User: Which surface does this antibody Fv cover on its target, an HTH cro/C1-type domain-containing protein from Actinomycetota?

Target: MLTDVKIDGVKVRTAREENFFSQRELADKAGINHNTVWRIEGGDSIEVHPRTIRKLAEALSVDPASLTPGQ

Starting Fv: VH: QVQLVQSGAEVKKPGSSVKVSCKASGGTYSTNVIGWVRQAPGQGLEWVGSVNINNGLTNYARKFQGRVTITADKSSNIAYMELTSLRFEDTAVYYCARDPPPEEIYRPSESPYNMGVWGQGTTVTVSS VL: QSALTQPPSASGSPGQSVTISCTGTYNDIGRYSYFSWYQQHAGKVPKLMIFETSKRPSGVPDRFSGSKSGNTASLTVSGLQAEDEADYYCSSLDDDTISLVFGGGTKLTVL

A model of the two together, with the target as the first chain:
Amino acid sequence: MLTDVKIDGVKVRTAREENFFSQRELADKAGINHNTVWRIEGGDSIEVHPRTIRKLAEALSVDPASLTPGQ
Amino acid sequence: QVQLVQSGAEVKKPGSSVKVSCKASGGTYSTNVIGWVRQAPGQGLEWVGSVNINNGLTNYARKFQGRVTITADKSSNIAYMELTSLRFEDTAVYYCARDPPPEEIYRPSESPYNMGVWGQGTTVTVSS
Amino acid sequence: QSALTQPPSASGSPGQSVTISCTGTYNDIGRYSYFSWYQQHAGKVPKLMIFETSKRPSGVPDRFSGSKSGNTASLTVSGLQAEDEADYYCSSLDDDTISLVFGGGTKLTVL
């Protein structure tokens, strides 16, 4: 059973803006709710299901680890 | 020391095209984005567009959509901006610009597009 | 035409403080979240003075400060000096288009 993992909202925002996506465009491409992106980037959601990080990483063309705190 | 060195001045006729280069050298970069800004004589700064040098994605200001092509060669660290169907009002200094190195700003940056490193500018004159 | 409106000029005497405003023309909350300020002396390339609304890059003196209230960003130059005479541009990344927008510029004169 998978447990939630930490996500770094600043790293998500930076990767999103470097790929020229609005929050809505990222959410649409990742197949997740727009409010989820908004909460992650605003720091309201600091832990998410591993599937959410994978979807964001695929949409942003980055490694999932690059969206987590730390390294 | 991160530097952006641009190609030399150009004099072009209306209806022609110009391609300006911007070579990044030295240092570590904080983002993958290279932006292009122009300034007509006596006027303010105007965003043209950008490229992500790592993946080649581009984003153009609406005013230039259809006339501008921005590219990057990741292996040489050179970005290019090509503007076609030149008009007299395209006379301007064209700058490339980039976020400053991480040691010069707060890390991690909360917002990219803080243009802390600028090329010297390339003067493009459209004259008949 | 600019979505960011600045006064065209500002002035002050040496030692005084001057504040330059930058107001977004859209009333949408959050469209312009972070502001940057650039200084440009005549014939020179722009220099980043403030980023992320209120932060200074290394080497920028603390007499330059930035703030934001609602849809308006402000650059304050305290202890005004002759070399502060320049053009000042605000800028923000448009959260919808992911494109930089510049204000029209403010010519600061030191009297």
């Amino acid at each position: 059973m998978l447990t939630d993992v930490k996500i770094d909202g600043v790293k998500v925002r930076t990767a999103r803006e470097e790929n020229f996506f609005s929050q809505r465009e990222l959410a649409d491409k990742a197949g997740i709710n727009h409010n989820t992106v908004w909460r992650i980037e605003g720091g309201d959601s600091i832990e998410v299901h591993p599937r959410t990080i994978r979807k964001l990483a695929e949409a942003l063309s980055v490694d999932p680890a690059s969206l987590t705190p730390g390294q | 020391q991160v530097q952006l060195v641009q190609s030399g001045a150009e004099v072009k006729k209306p209806g022609s095209s110009v391609k300006v280069s911007c070579k990044a050298s030295g240092g570590t970069y904080s983002t993958n984005v290279i932006g292009w800004v122009r300034q007509a004589p006596g006027q303010g700064l105007e965003w043209v567009g950008s490229v992500n040098i790592n993946n080649g994605l581009t984003n153009y200001a609406r005013k230039f959509q259809g006339r501008v092509t921005i590219t990057a060669d990741k292996s040489s660290n050179i970005a290019y901006m090509e503007l076609t169907s030149l008009r007299f009002e395209d006379t301007a200094v064209y700058y490339c610009a980039r976020d400053p190195p991480p040691e010069e700003i707060y890390r991690p940056s909360e917002s990219p597009y803080n243009m802390g490193v600028w090329g010297q500018g390339t003067t493009v004159t459209v004259s008949s | 035409q600019s979505a960011l409106t600045q006064p065209p000029s500002a002035s002050g005497s040496p030692g005084q403080s001057v504040t330059i405003s930058c107001t977004g023309t859209y009333n949408d909350i959050g469209r312009y979240s972070y502001f940057s300020w650039y200084q440009q002396h005549a014939g020179k390339v722009p220099k980043l003075m403030i980023f992320e609304t209120s932060k200074r890059p290394s080497g920028v003196p603390d007499r330059f400060s930035g703030s934001k209230s609602g849809n308006t960003a402000s650059l304050t130059v305290s202890g005004l000096q002759a070399e502060d005479e320049a053009d000042y541009y605000c800028s923000s990344l448009d959260d919808d288009t992911i494109s930089l927008v510049f204000g029209g510029g403010t010519k600061l004169t030191v009297l």

Advisor: It covers a helical stretch from Val10 to Asn19 and the following loop, Phe20 to Ser22. Binder residues carry H: (heavy) or L: (light) and are numbered sequentially along each chain; target residues have no prefix. All structures and binding effects here are computed predictions, not laboratory measurements.

User: H:Pro112 and L:Leu93 both rest against Glu17. How does a mutant with H:Pro112 to Asn and L:Leu93 to Phe fare?

Advisor: It is predicted to fare far worse, so the starting design remains the baseline. No reliable pose emerges, and neither mutation can be blamed individually.

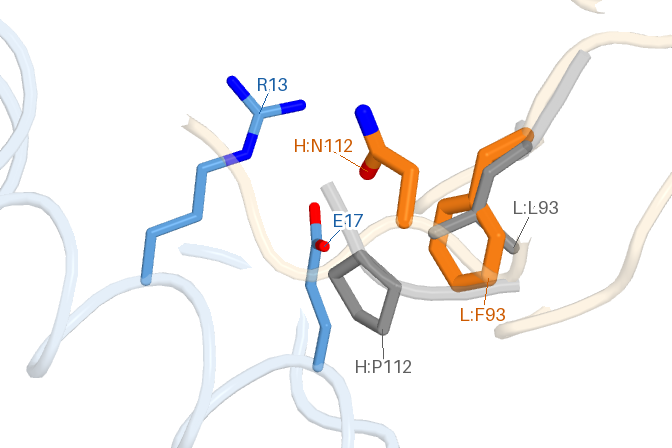
H:Pro112 to Asn and L:Leu93 to Phe overlaid on the earlier pose, with old side chains gray, new ones orange, and target Arg13 and Glu17 blue. Throughout, dashed lines are the polar contacts of just the one model drawn; a bond that most other predictions lack is treated as absent in the text.

User: L:Gly30 has no steady contact, and L:Asp95 sits near the similarly charged Glu17. Would L:Gly30 to Met with L:Asp95 to Glu mature affinity?

Advisor: Yes, predicted affinity rises greatly, and this becomes the baseline. L:Glu95 stays near Glu17 but forms salt bridges with Arg13 and Arg16, probably through its longer reach. L:Met30 makes no steady contact here, though its contribution cannot be separated out.

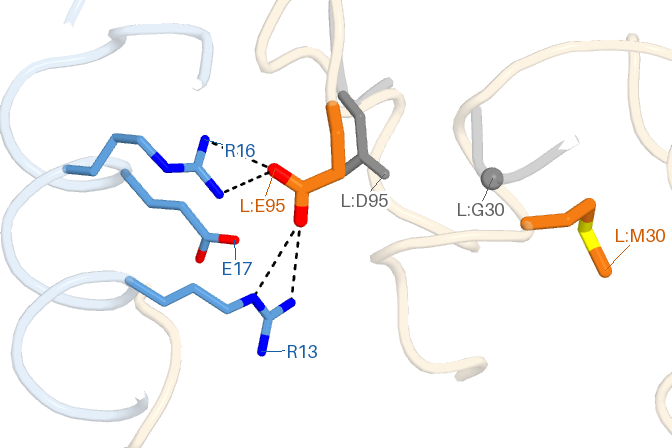
L:Asp95 to Glu and L:Gly30 to Met, with Arg13, Arg16 and Glu17.

User: H:Tyr113 lies against Phe20. Does H:Tyr113 to Phe make a poorer binder?

Advisor: No, it makes a better predicted binder and joins the baseline. The ring now touches both Glu17 and Phe20, and L:Glu52 gains a salt bridge to Arg13. Shedding the hydroxyl may let the ring settle more snugly.

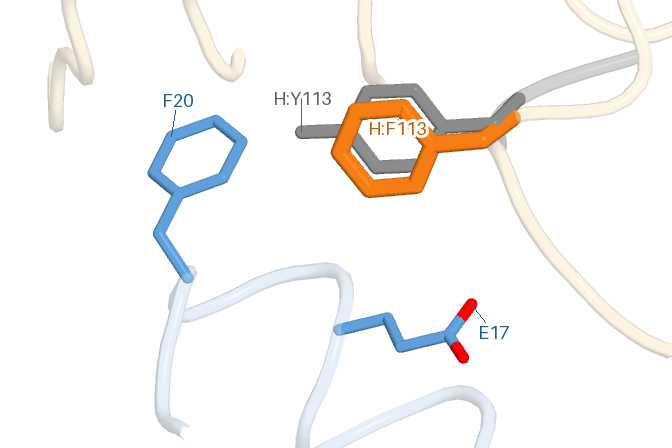
H:Tyr113 to Phe, with Glu17 and Phe20.

User: H:Asn52 hydrogen-bonds to Glu18's backbone and side chain and touches Phe20, while H:Asn55 grazes Asn19. Does binding survive H:Asn52 to Ala with H:Asn55 to Gln intact?

Advisor: No, modelled binding weakens sharply. The pose shifts, H:Ala52 keeps only the Phe20 contact, and H:Gln55 brushes Glu18. The lost hydrogen bonds are a likely cause, though neither mutation is isolated.

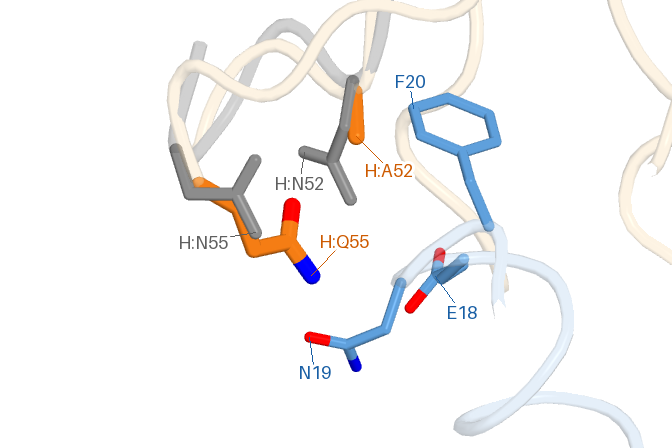
H:Asn52 to Ala and H:Asn55 to Gln, with Glu18, Asn19 and Phe20.

User: In the baseline, H:Pro112 presses on Glu17 and Glu18. How does H:Pro112 to Asn fare alone?

Advisor: Far worse, by prediction. The binder moves, H:Asn112 makes a backbone hydrogen bond to Arg39, and its neighbours lose Val10, Thr14 and Glu17. Proline's rigidity probably shapes this loop. This mutation could also explain the earlier result with L:Leu93 to Phe.

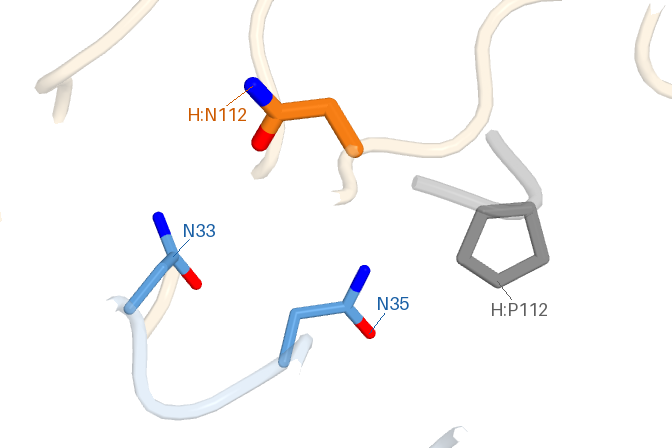
H:Pro112 to Asn, with the old binder laid onto the new pose, near target Asn33 and Asn35.

User: H:Ser50 touches Phe20. Would H:Ser50 to Glu count as affinity-maturing?

Advisor: No, it severely erodes predicted affinity, leaving no dependable pose. A longer, charged side chain probably fits badly beside that nonpolar ring.

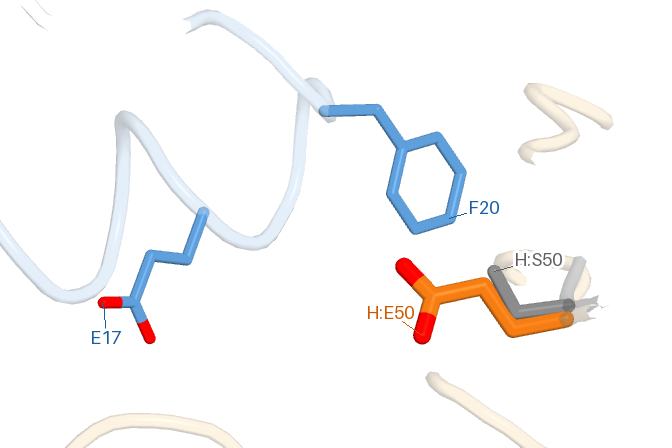
H:Ser50 to Glu overlaid on the earlier pose, with Glu17 and Phe20.

User: H:Asn59 also borders Phe20. Is the H:Asn59 to Phe mutant a poorer binder?

Advisor: Yes, it is predicted to be much poorer. The new ring meets Phe20, but H:Asn52 no longer does, suggesting that the added bulk crowds a neighbour out.

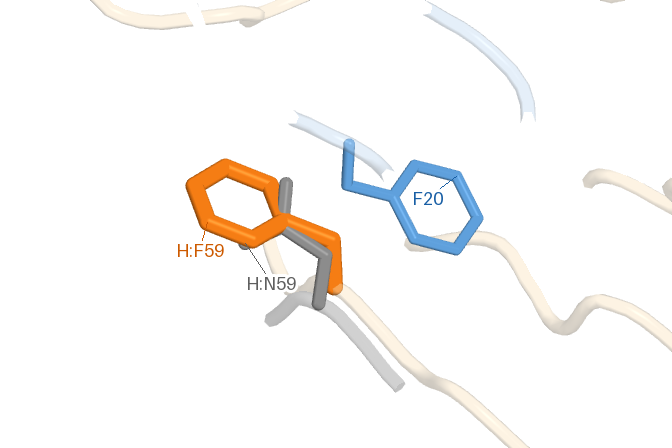
H:Asn59 to Phe, with Phe20.

User: H:Phe113 contacts Glu17 and Phe20. Does binding survive H:Phe113 to Asn?

Advisor: No, computed binding weakens greatly. H:Asn113 holds no steady contact, and H:Asn52 loses Phe20. New hydrogen bonds elsewhere, to Asn19 and Thr14, apparently cannot replace the ring's packing.

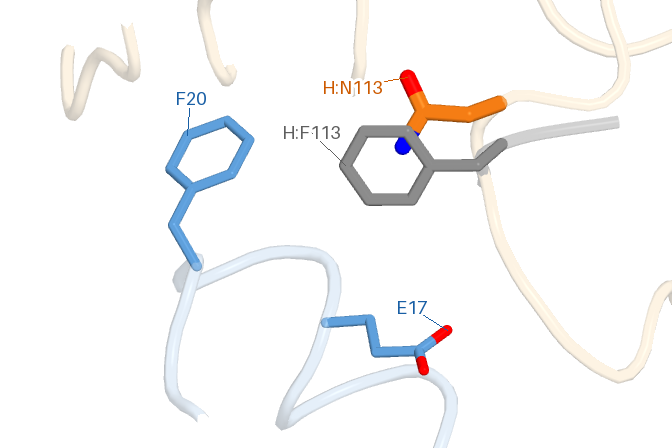
H:Phe113 to Asn, with Glu17 and Phe20.

User: H:Thr31 lightly brushes Thr14 and Glu18. How does H:Thr31 to Ser compare with the baseline?

Advisor: It fares worse in the prediction. Serine grazes only Glu18, so threonine's methyl group may supply useful packing, although such faint contacts explain little.

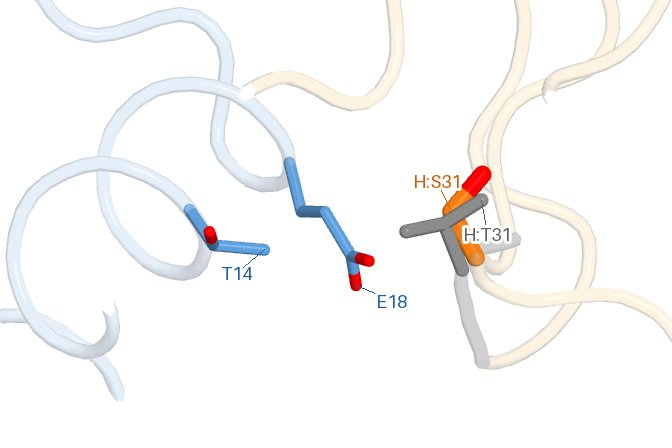
H:Thr31 to Ser, with Thr14 and Glu18.

User: H:Asn52 engages Glu18 and Phe20, while H:Thr58 just reaches Phe20. Would H:Asn52 to His with H:Thr58 to Ile mature affinity?

Advisor: No, expected affinity drops steeply, with no trustworthy pose. Histidine may be unable to reproduce asparagine's hydrogen bonds, but the isoleucine could also contribute.

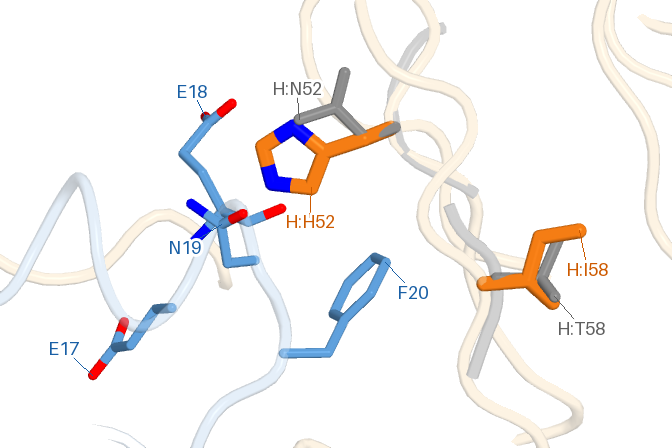
H:Asn52 to His and H:Thr58 to Ile overlaid on the earlier pose, with Glu17 through Phe20.

User: H:Asn59 touches Phe20, and L:Ile98 lies along Phe20, Phe21 and Ser22. Does H:Asn59 to Ser with L:Ile98 to Trp give a poorer binder?

Advisor: Yes, a far poorer one as modelled. H:Ser59 retains Phe20, while L:Trp98 touches Glu17, Phe20 and Phe21 and hydrogen-bonds to Phe20's backbone. However, H:Ser50 and H:Asn52 lose Phe20, and L:Met30 loses a contact it has with Trp38 in the baseline. Tryptophan's bulk may disturb the fit, though the serine could share responsibility.

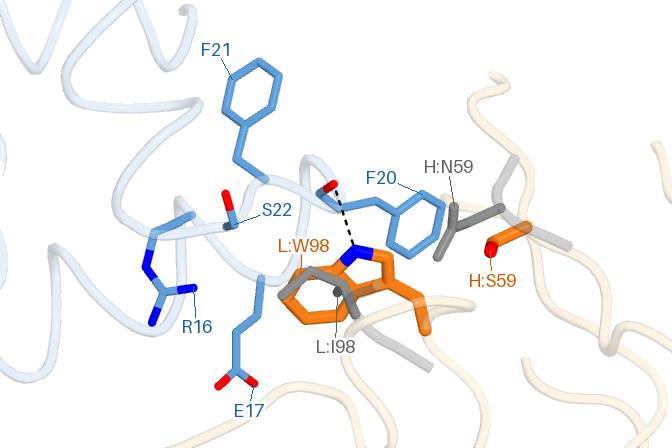
L:Ile98 to Trp and H:Asn59 to Ser, with Arg16, Glu17 and Phe20 through Ser22.

User: H:Leu57 covers Asn19 and Phe20, and H:Asn59 flanks Phe20. Does binding withstand H:Leu57 to Gly with H:Asn59 to Tyr?

Advisor: No, predicted binding is much weaker. H:Tyr59 contacts Phe20, H:Gly57 hardly reaches it, and H:Asn32 loses a hydrogen bond to Glu18. Lost leucine packing and added aromatic bulk are both plausible causes.

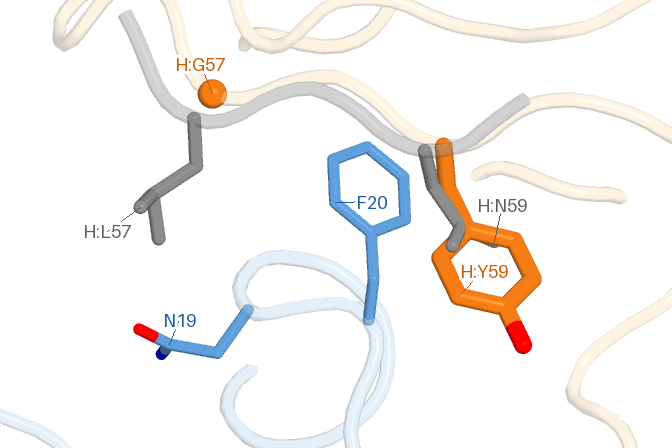
H:Leu57 to Gly and H:Asn59 to Tyr, with Asn19 and Phe20.

User: How does H:Pro112 to Tyr fare, replacing the proline against Glu17 and Glu18?

Advisor: It is predicted to fare far worse. Tyrosine only skims Glu17, while L:Glu52 loses Arg13 and L:Ile98 loses Ser22. As with asparagine, proline's compact, rigid shape seems hard to replace.

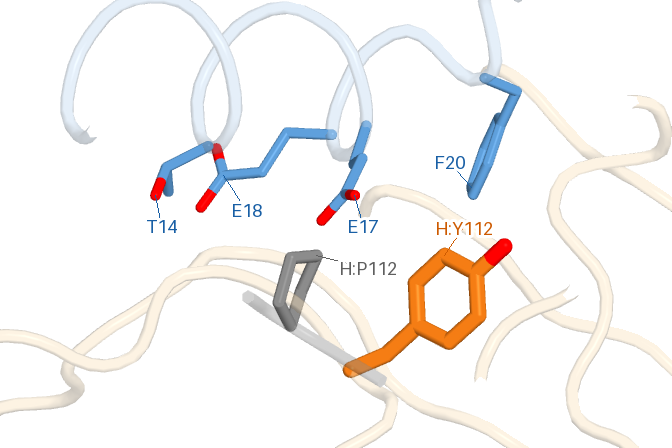
H:Pro112 to Tyr, with Thr14, Glu17, Glu18 and Phe20.

User: H:Glu110 leans on Val10 and makes a backbone hydrogen bond to Thr14. Is H:Glu110 to Lys affinity-maturing?

Advisor: No, computed affinity stays about flat, and the baseline stands. Lysine keeps both contacts, which suggests that they do not depend on charge. The salt bridge from L:Glu52 to Arg13 disappears without evident cost.

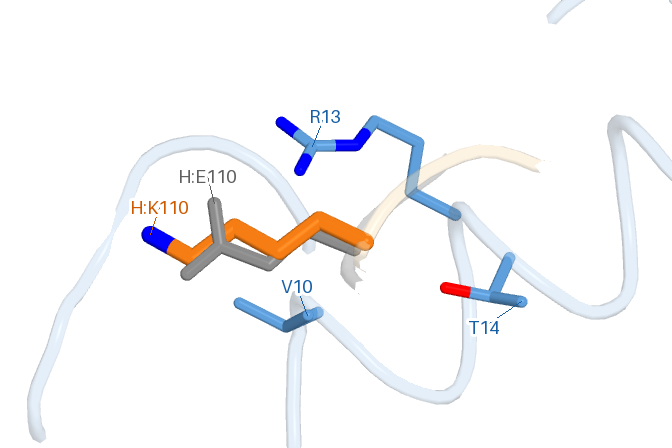
H:Glu110 to Lys, with Val10, Arg13 and Thr14.

User: Does H:Phe113 to Arg, replacing the ring against Glu17 and Phe20, make a poorer binder?

Advisor: Yes, a much poorer predicted binder. Arginine forms a salt bridge with Glu17 but sits near the positive Arg13. The pose shifts, and L:Glu95 loses Arg16. Repulsion and lost ring packing probably outweigh the new pairing.

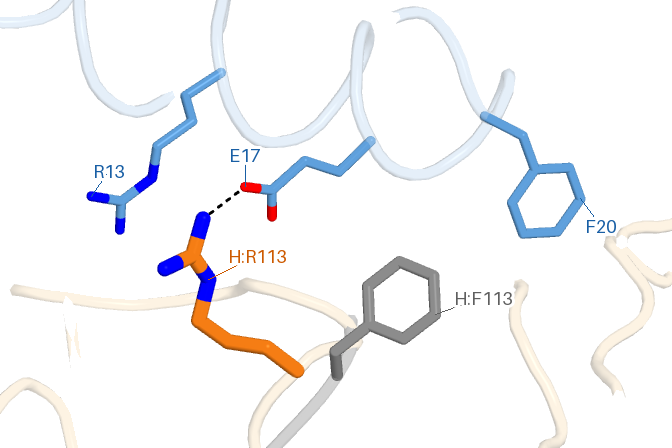
H:Phe113 to Arg, with Arg13, Glu17 and Phe20.

User: H:Asn52 contacts Glu18 and Phe20, and H:Glu110 contacts Val10 and Thr14. Does binding survive H:Asn52 to Arg with H:Glu110 to Asp?

Advisor: No, modelled binding weakens drastically, and no credible pose appears. Since H:110 tolerates lysine, the bulky arginine is the likelier cause, though this is unproven.

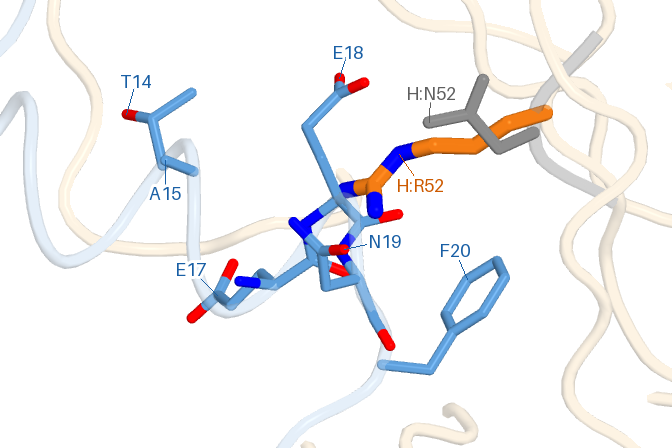
H:Asn52 to Arg overlaid on the earlier pose, with Thr14, Ala15 and Glu17 through Phe20.

User: Which design is best overall?

Advisor: The baseline carrying L:Gly30 to Met, L:Asp95 to Glu and H:Tyr113 to Phe, which is predicted to bind far better than the start.

Its sequence: VH: QVQLVQSGAEVKKPGSSVKVSCKASGGTYSTNVIGWVRQAPGQGLEWVGSVNINNGLTNYARKFQGRVTITADKSSNIAYMELTSLRFEDTAVYYCARDPPPEEIYRPSESPFNMGVWGQGTTVTVSS VL: QSALTQPPSASGSPGQSVTISCTGTYNDIMRYSYFSWYQQHAGKVPKLMIFETSKRPSGVPDRFSGSKSGNTASLTVSGLQAEDEADYYCSSLDEDTISLVFGGGTKLTVL

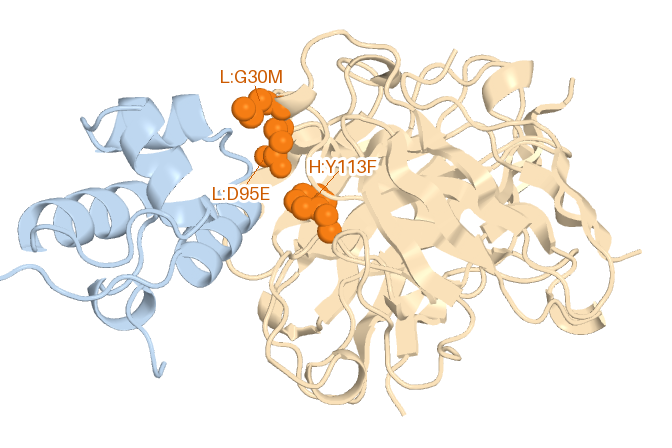
The whole final complex, with the target pale blue, the binder pale orange, and side chains that differ from the start as orange spheres.

User: What does this target want from a binder?

Advisor: The predictions favor a close fit around Phe20, with small H:Ser50, modest H:Asn59, and nonpolar H:Val33, H:Leu57, H:Phe113 and L:Ile98. Along the helix, they favor asparagines at H:32 and H:52 hydrogen-bonding to Glu18, threonine at H:31 and proline at H:112. They also favor glutamate at L:95 reaching Arg13 and Arg16, seen only together with methionine at L:30. H:110 accepts either glutamate or lysine.

They argue against crowding Phe20, placing charge at H:50, replacing the proline, or swapping the H:113 ring for a polar or charged side chain. Replacing H:Asn52 also looks risky, although that evidence comes only from paired mutations.